Scientist: The target is a G domain-containing protein from Porphyromonas.

Target sequence: MEKKEKKVIIGLWGPGGKGKSTTLNLLIELLGGTRRKGDQRVRLTYREKKIAITTYGDDKWQLQRNVDFFNEESCDIYVTATRTSGGSVVELEKFEKKIGAEIIWISKSSSTSYQELINERQAETIKDVLDSVIDEWE

Starting binder: SKVKEIKKQIRKAERNYRRESRKILRKLKRKLRKYKKAGLGGAEKRAKSKKAYNKTLDDMDKLEQAEATEMQKLLDELAAAEA

Predicted complex (target, then binder):
Amino acid sequence: MEKKEKKVIIGLWGPGGKGKSTTLNLLIELLGGTRRKGDQRVRLTYREKKIAITTYGDDKWQLQRNVDFFNEESCDIYVTATRTSGGSVVELEKFEKKIGAEIIWISKSSSTSYQELINERQAETIKDVLDSVIDEWE
Amino acid sequence: SKVKEIKKQIRKAERNYRRESRKILRKLKRKLRKYKKAGLGGAEKRAKSKKAYNKTLDDMDKLEQAEATEMQKLLDELAAAEA
């Protein structure tokens, strides 16, 4: 019997303080987990897929900790925040190569007075991307 | 009233965003499917397919930014009308 290893990484990239962690906490809630105000790392099951989510990732060190978390238990889908460029991106790209996955990059949207709604809409968008990936897996 | 009209415009902008975003996400699903299949056709086909789905993600980013800009304007107008 052949074990099919289909793995996807989603990177929510953008400047610090633009709502990446809030968006990913809202995503956790949409997938049946518990939303928190601060940073968190979770593993959850959604549509029979194991999904690991880290809500922060603004520098190399945070991404290394996130990758350590990802390496603790094999998952089907990995989701993390990163900055626009630099060490956090490089560390996620190293992980991509290591596990033979593909990163789907989603740019963080921001607004001075519409930010809360944008975060909600982006969480819904990321969920729709996850659903599309899972749909294509069978 | 002025407030009522602005609130109506806000609801309209939200409906327009949902309609346009659904179109883009449907297109993204097709591009992601093509990208997965292009891996069977070699590196050049994979690179072209990746460029295509990245273009669709750029379209989504542009829509989200346009929505944020329009909503910022409407919310500012609403605040002024309610003052």

Colleague: All structures and binding effects here are computed predictions, not measurements.

Scientist: Round one is p.Met71Phe, where the binder's methionine rests against target Tyr114. I claim the variant binds better. Agree?

Colleague: Disagree; it is predicted to bind worse. Its placement is uncertain, but a rigid ring may fit less easily than flexible methionine.

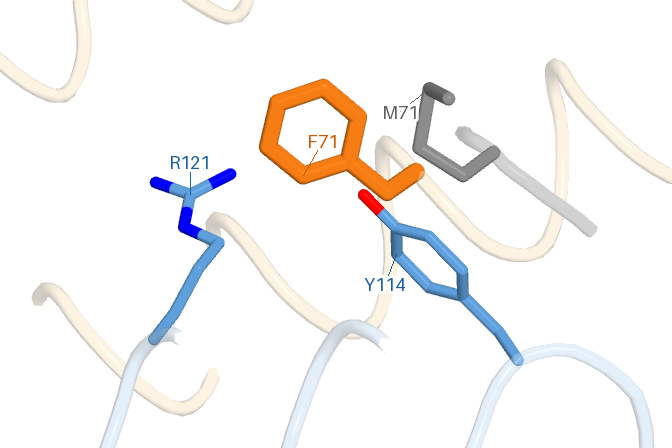
Binder mutation p.Met71Phe near target Tyr114 and Arg121, with the old side chain gray, the new orange and target residues blue. Each close-up shows one of several predicted models, with close polar atoms joined by dashes; the description keeps to bonds found in a majority of the models.

Scientist: Binder Leu28 grazes target Val129, and Arg33 forms a salt bridge with target Glu136. Would p.Leu28Ser with p.Arg33Lys leave binding unaffected?

Colleague: No, predicted binding drops sharply. No reliable arrangement emerges, and either mutation could be responsible.

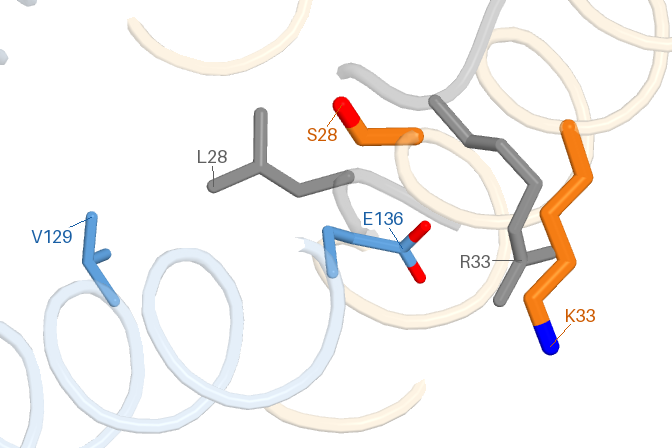
Mutations p.Leu28Ser and p.Arg33Lys, overlaid on the earlier pose, with target Val129 and Glu136.

Scientist: Binder Glu67 pairs with target Arg121. Would p.Glu67Trp, together with p.Leu28Phe near target Val129, beat the parent sequence?

Colleague: Probably not; it falls far short in the predictions. Docking is unresolved, though lost charge pairing or added bulk could contribute.

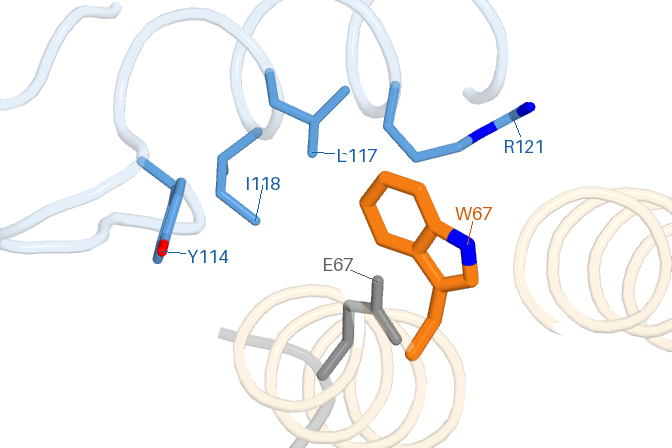
Mutation p.Glu67Trp near target Tyr114, Leu117, Ile118 and Arg121.

Scientist: Would p.Lys50Met hurt the binder's grip? That lysine bridges to target Glu102.

Colleague: Yes, predicted binding weakens greatly. The new contacts are unclear, but uncharged methionine cannot form a salt bridge, which may explain it.

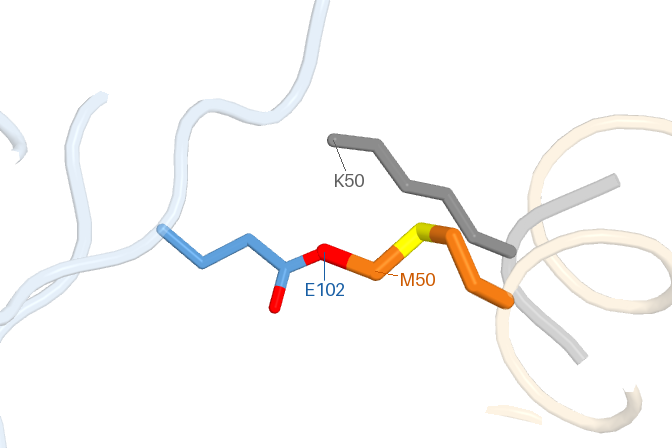
Mutation p.Lys50Met beside target Glu102.

Scientist: Binder Leu32 lies against target Ile104, and Glu67 pairs with target Arg121. I claim p.Leu32Met with p.Glu67Arg improves binding.

Colleague: I disagree; predicted binding is far worse, without a dependable pose. Arginine could repel target Arg121, though the methionine may share the blame.

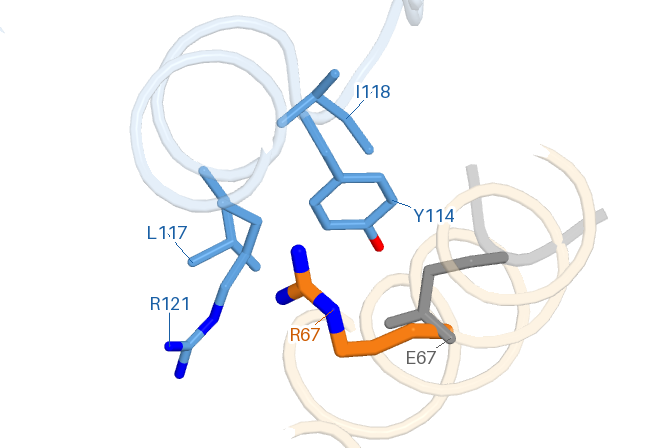
Mutation p.Glu67Arg near target Tyr114, Leu117, Ile118 and Arg121.

Scientist: Binder Lys29 touches target Ser132 and bridges to target Asp135. Is binding unaffected by p.Lys29Gln plus p.Leu32Phe, at the contact with target Ile104?

Colleague: No, it is expected to drop. With the geometry uncertain, I can't separate the lost charge from the larger ring.

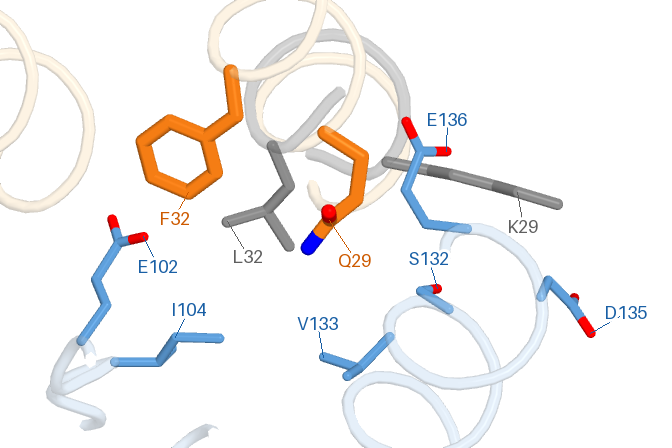
Mutations p.Lys29Gln and p.Leu32Phe near target Ile104, Ser132, Asp135 and Glu136.

Scientist: Binder Glu14 also pairs with target Arg121. Would p.Glu14Leu outperform the parent sequence?

Colleague: Probably not; it is predicted to bind worse. Its position is doubtful, but losing an acid beside that arginine is a plausible cause.

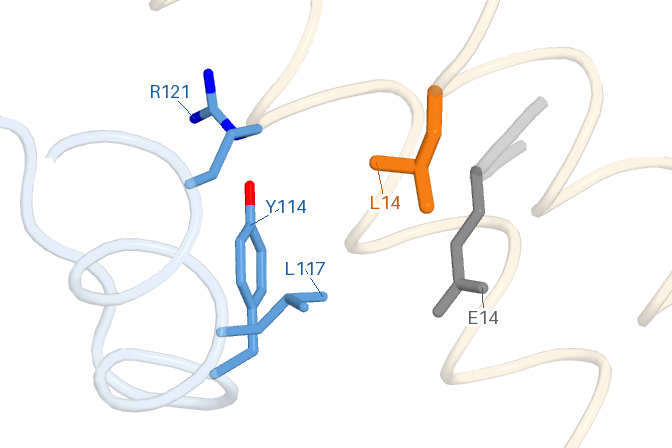
Mutation p.Glu14Leu near target Tyr114, Leu117 and Arg121.

Scientist: Would p.Glu14Lys with p.Leu32Gly hurt, at those same contacts with target Arg121 and Ile104?

Colleague: Yes, predicted binding weakens severely, and no clear pose emerges. Lysine may repel the arginine, while glycine removes a side chain and can loosen a helix.

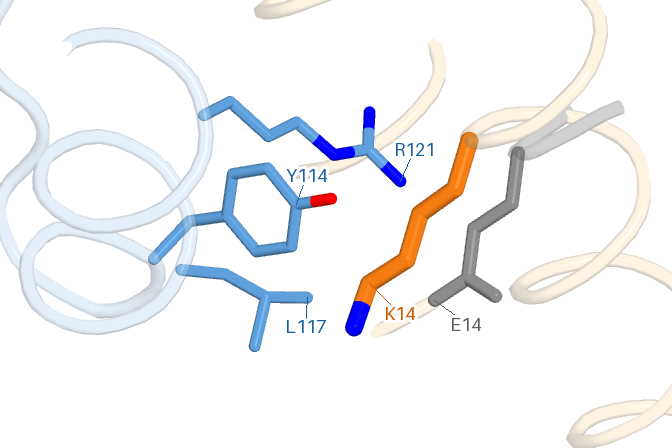
Mutation p.Glu14Lys, overlaid on the earlier pose, near target Tyr114, Leu117 and Arg121.

Scientist: The parent sequence is still the original. Its Leu25 leans on target Asp128, while Thr69 makes no lasting contact. I claim p.Leu25Lys with p.Thr69Ser binds better.

Colleague: Agreed, far better in the predictions, so this becomes the parent sequence. Lys25 bridges to target Asp128 and hydrogen-bonds to target Thr125, while Ser69 stays uninvolved. The binder shifts: its Tyr53 meets target Ile104, Lys36 and Ser49 gain hydrogen bonds, and Glu14 and Arg33 lose their salt bridges. Lysine probably suits the acidic neighbor better than leucine, although neither mutation is tested alone.

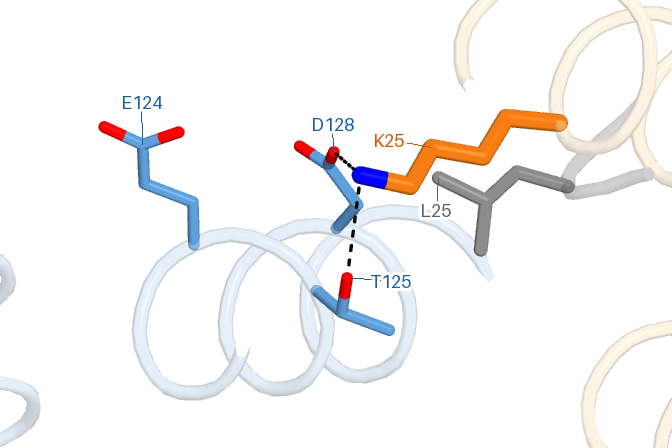
Mutation p.Leu25Lys near target Glu124, Thr125 and Asp128.

Scientist: Binder Leu32 now just brushes target Ser132 and Glu136. Would p.Leu32Thr leave binding unchanged?

Colleague: No, predicted binding drops. Threonine makes no persistent contact, and binder Tyr53 leaves target Val129 and Ser132, although Leu28 reaches that serine. Leucine may support the surrounding packing.

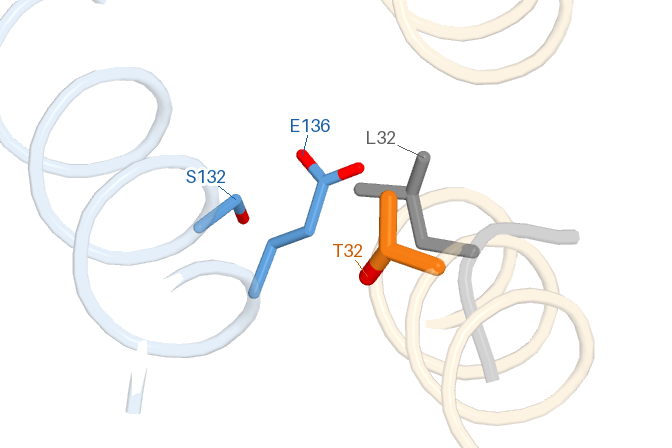
Mutation p.Leu32Thr near target Ser132 and Glu136.

Scientist: Binder Lys36 hydrogen-bonds to the backbone of target Glu138. Would p.Lys36Arg beat the parent sequence?

Colleague: Most likely, yes; predicted binding improves, and it becomes the new parent sequence. Arg36 bridges to target Glu136, perhaps because its broad charged tip pairs well with a carboxylate. Binder Arg18 gains a bridge to target Glu124, though it also nears the like-charged Arg121. Binder Met60 meets target Thr125 as Lys25 lets go of it.

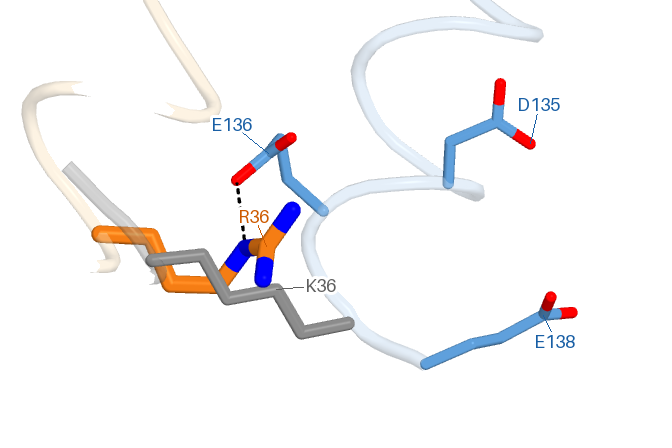
Mutation p.Lys36Arg near target Asp135, Glu136 and Glu138.

Scientist: Binder Tyr17 lies along target Arg121. Would p.Tyr17Phe hurt?

Colleague: No, predicted binding holds about steady. Phenylalanine keeps that contact, suggesting the hydroxyl is dispensable. The parent sequence stays.

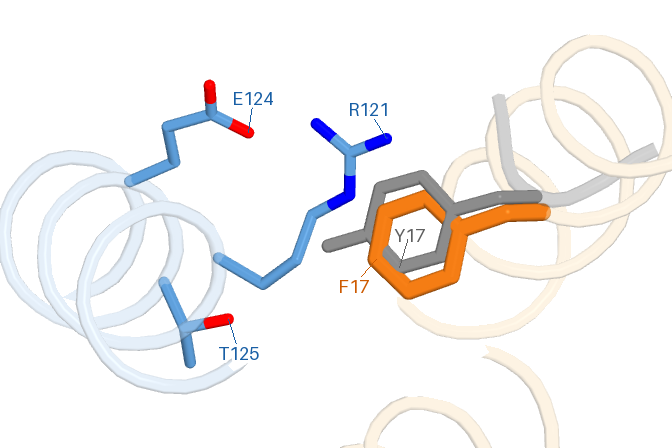
Mutation p.Tyr17Phe near target Arg121, Glu124 and Thr125.

Scientist: Binder Gly39 sits in a loop without a stable contact, and Leu75 rests on target Tyr114. I claim p.Gly39Arg with p.Leu75Arg binds better.

Colleague: Disagree; the prediction is worse. The binder shifts, with Arg39 against target Glu102, Arg75 against target Leu117, and Tyr53 off target Ile104 and Val129. Losing either loop flexibility or leucine's nonpolar contact could be costly.

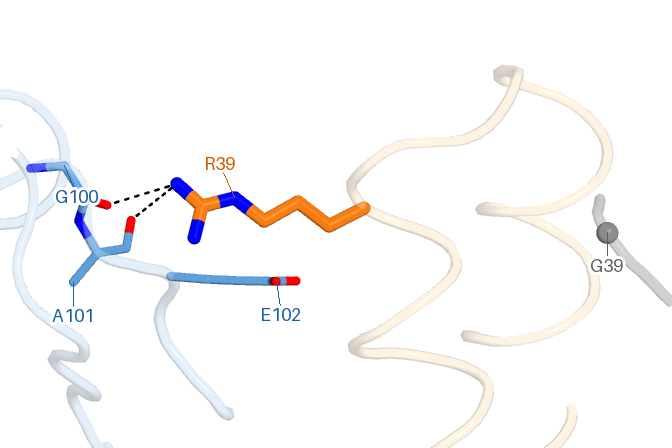
Mutation p.Gly39Arg near target Gly100, Ala101 and Glu102, with the old binder overlaid on the new pose.

Scientist: Binder Glu67 now touches target Leu117 as well as pairing with Arg121. Is p.Glu67Pro neutral?

Colleague: No, predicted binding falls steeply. Proline keeps neither contact, and binder Gln72 loses its hydrogen bond to target Tyr114's backbone. Every replacement here removes the acid, which may be the common problem; proline probably also distorts the helix.

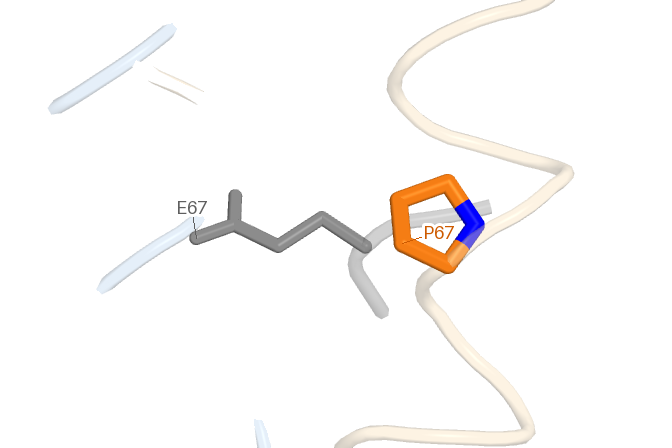
Mutation p.Glu67Pro, with the old binder overlaid on the new pose and no target residue close enough to draw.

Scientist: Binder Gln65 hydrogen-bonds to target Ser109 and the backbone of Ser110. Would p.Gln65His come out ahead?

Colleague: Probably not; they are predicted to be about even, so glutamine stays. Histidine keeps the backbone bond and rests against target Ser109, apparently an adequate substitute.

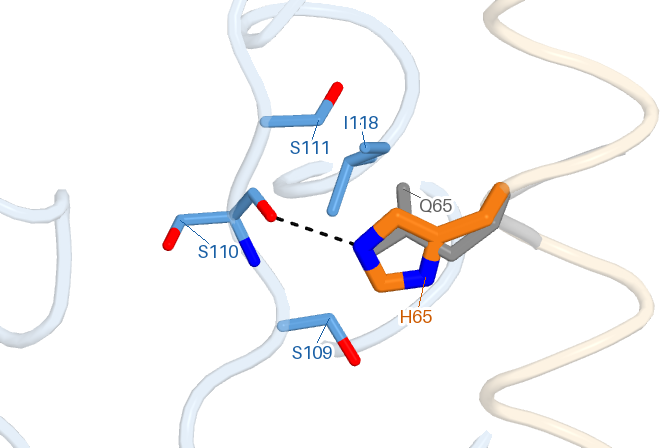
Mutation p.Gln65His near target Ser109, Ser110, Ser111 and Ile118.

Scientist: Would p.Gln65His at those serines hurt alongside p.Arg33Lys? Binder Arg33 now only skims target Glu136.

Colleague: Yes, predicted binding weakens greatly. Lys33 still skims the glutamate, but His65 loses its backbone bond, and binder Met60 and Glu64 lose contacts with target Thr125. Since histidine alone is tolerated, suspicion falls on the lysine or the combination, though position 33's faint contact doesn't explain why.

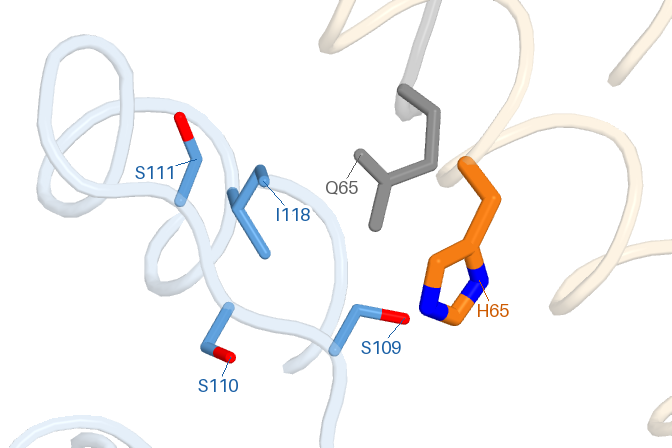
Mutation p.Gln65His in the double variant, near target Ser109, Ser110, Ser111 and Ile118.

Scientist: Binder Leu57 touches target Ile106. Binder Glu64 lies against target Arg121 and Gln122 and hydrogen-bonds to Thr125. I claim p.Leu57Ala with p.Glu64Ile binds better.

Colleague: Disagree; predicted binding is about equal, and the parent sequence stays. Ala57 still reaches target Ile106. Ile64 gives up the hydrogen bond but adds target Ile118, and binder Tyr53 gains target Val133, so nonpolar packing may compensate.

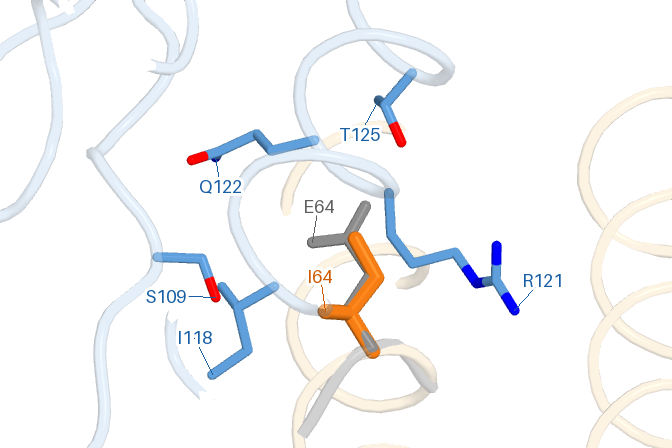
Mutation p.Glu64Ile near target Ser109, Ile118, Arg121, Gln122 and Thr125.

Scientist: Which design is best overall?

Colleague: The one carrying p.Leu25Lys, p.Lys36Arg and p.Thr69Ser. It is predicted to bind far better than the starting binder, with a confidently modelled interface.

Final binder: SKVKEIKKQIRKAERNYRRESRKIKRKLKRKLRKYRKAGLGGAEKRAKSKKAYNKTLDDMDKLEQAEASEMQKLLDELAAAEA

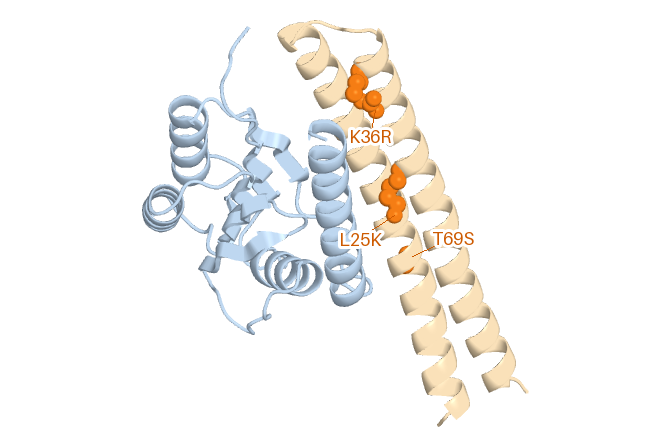
The final complex, with the target pale blue, the binder pale orange and side chains differing from the start as orange spheres.

Scientist: What does this target want from a binder?

Colleague: The predictions favor complementary charges along the target's helix: binder Glu14 and Glu67 for target Arg121, Arg18 for Glu124, Lys25 for Asp128 and Arg36 for Glu136. Binder Arg46 pairs with target Glu102, and Lys50, its fellow partner in the starting pose, seems worth keeping.

They also favor nonpolar packing, with binder Tyr53 against target Ile104 and Val129, Met71 and Leu75 against target Tyr114, and leucine at binder position 32. There is latitude at binder position 17 for either ring tried, at 65 for glutamine or histidine, and at 57 and 64 when changed together.

They disfavor removing the acids facing target Arg121 at binder positions 14 and 67, neutralizing Lys50, and placing phenylalanine at 71 or proline at 67. Even a conservative swap deserves caution, since both variants carrying p.Arg33Lys are predicted to bind far worse.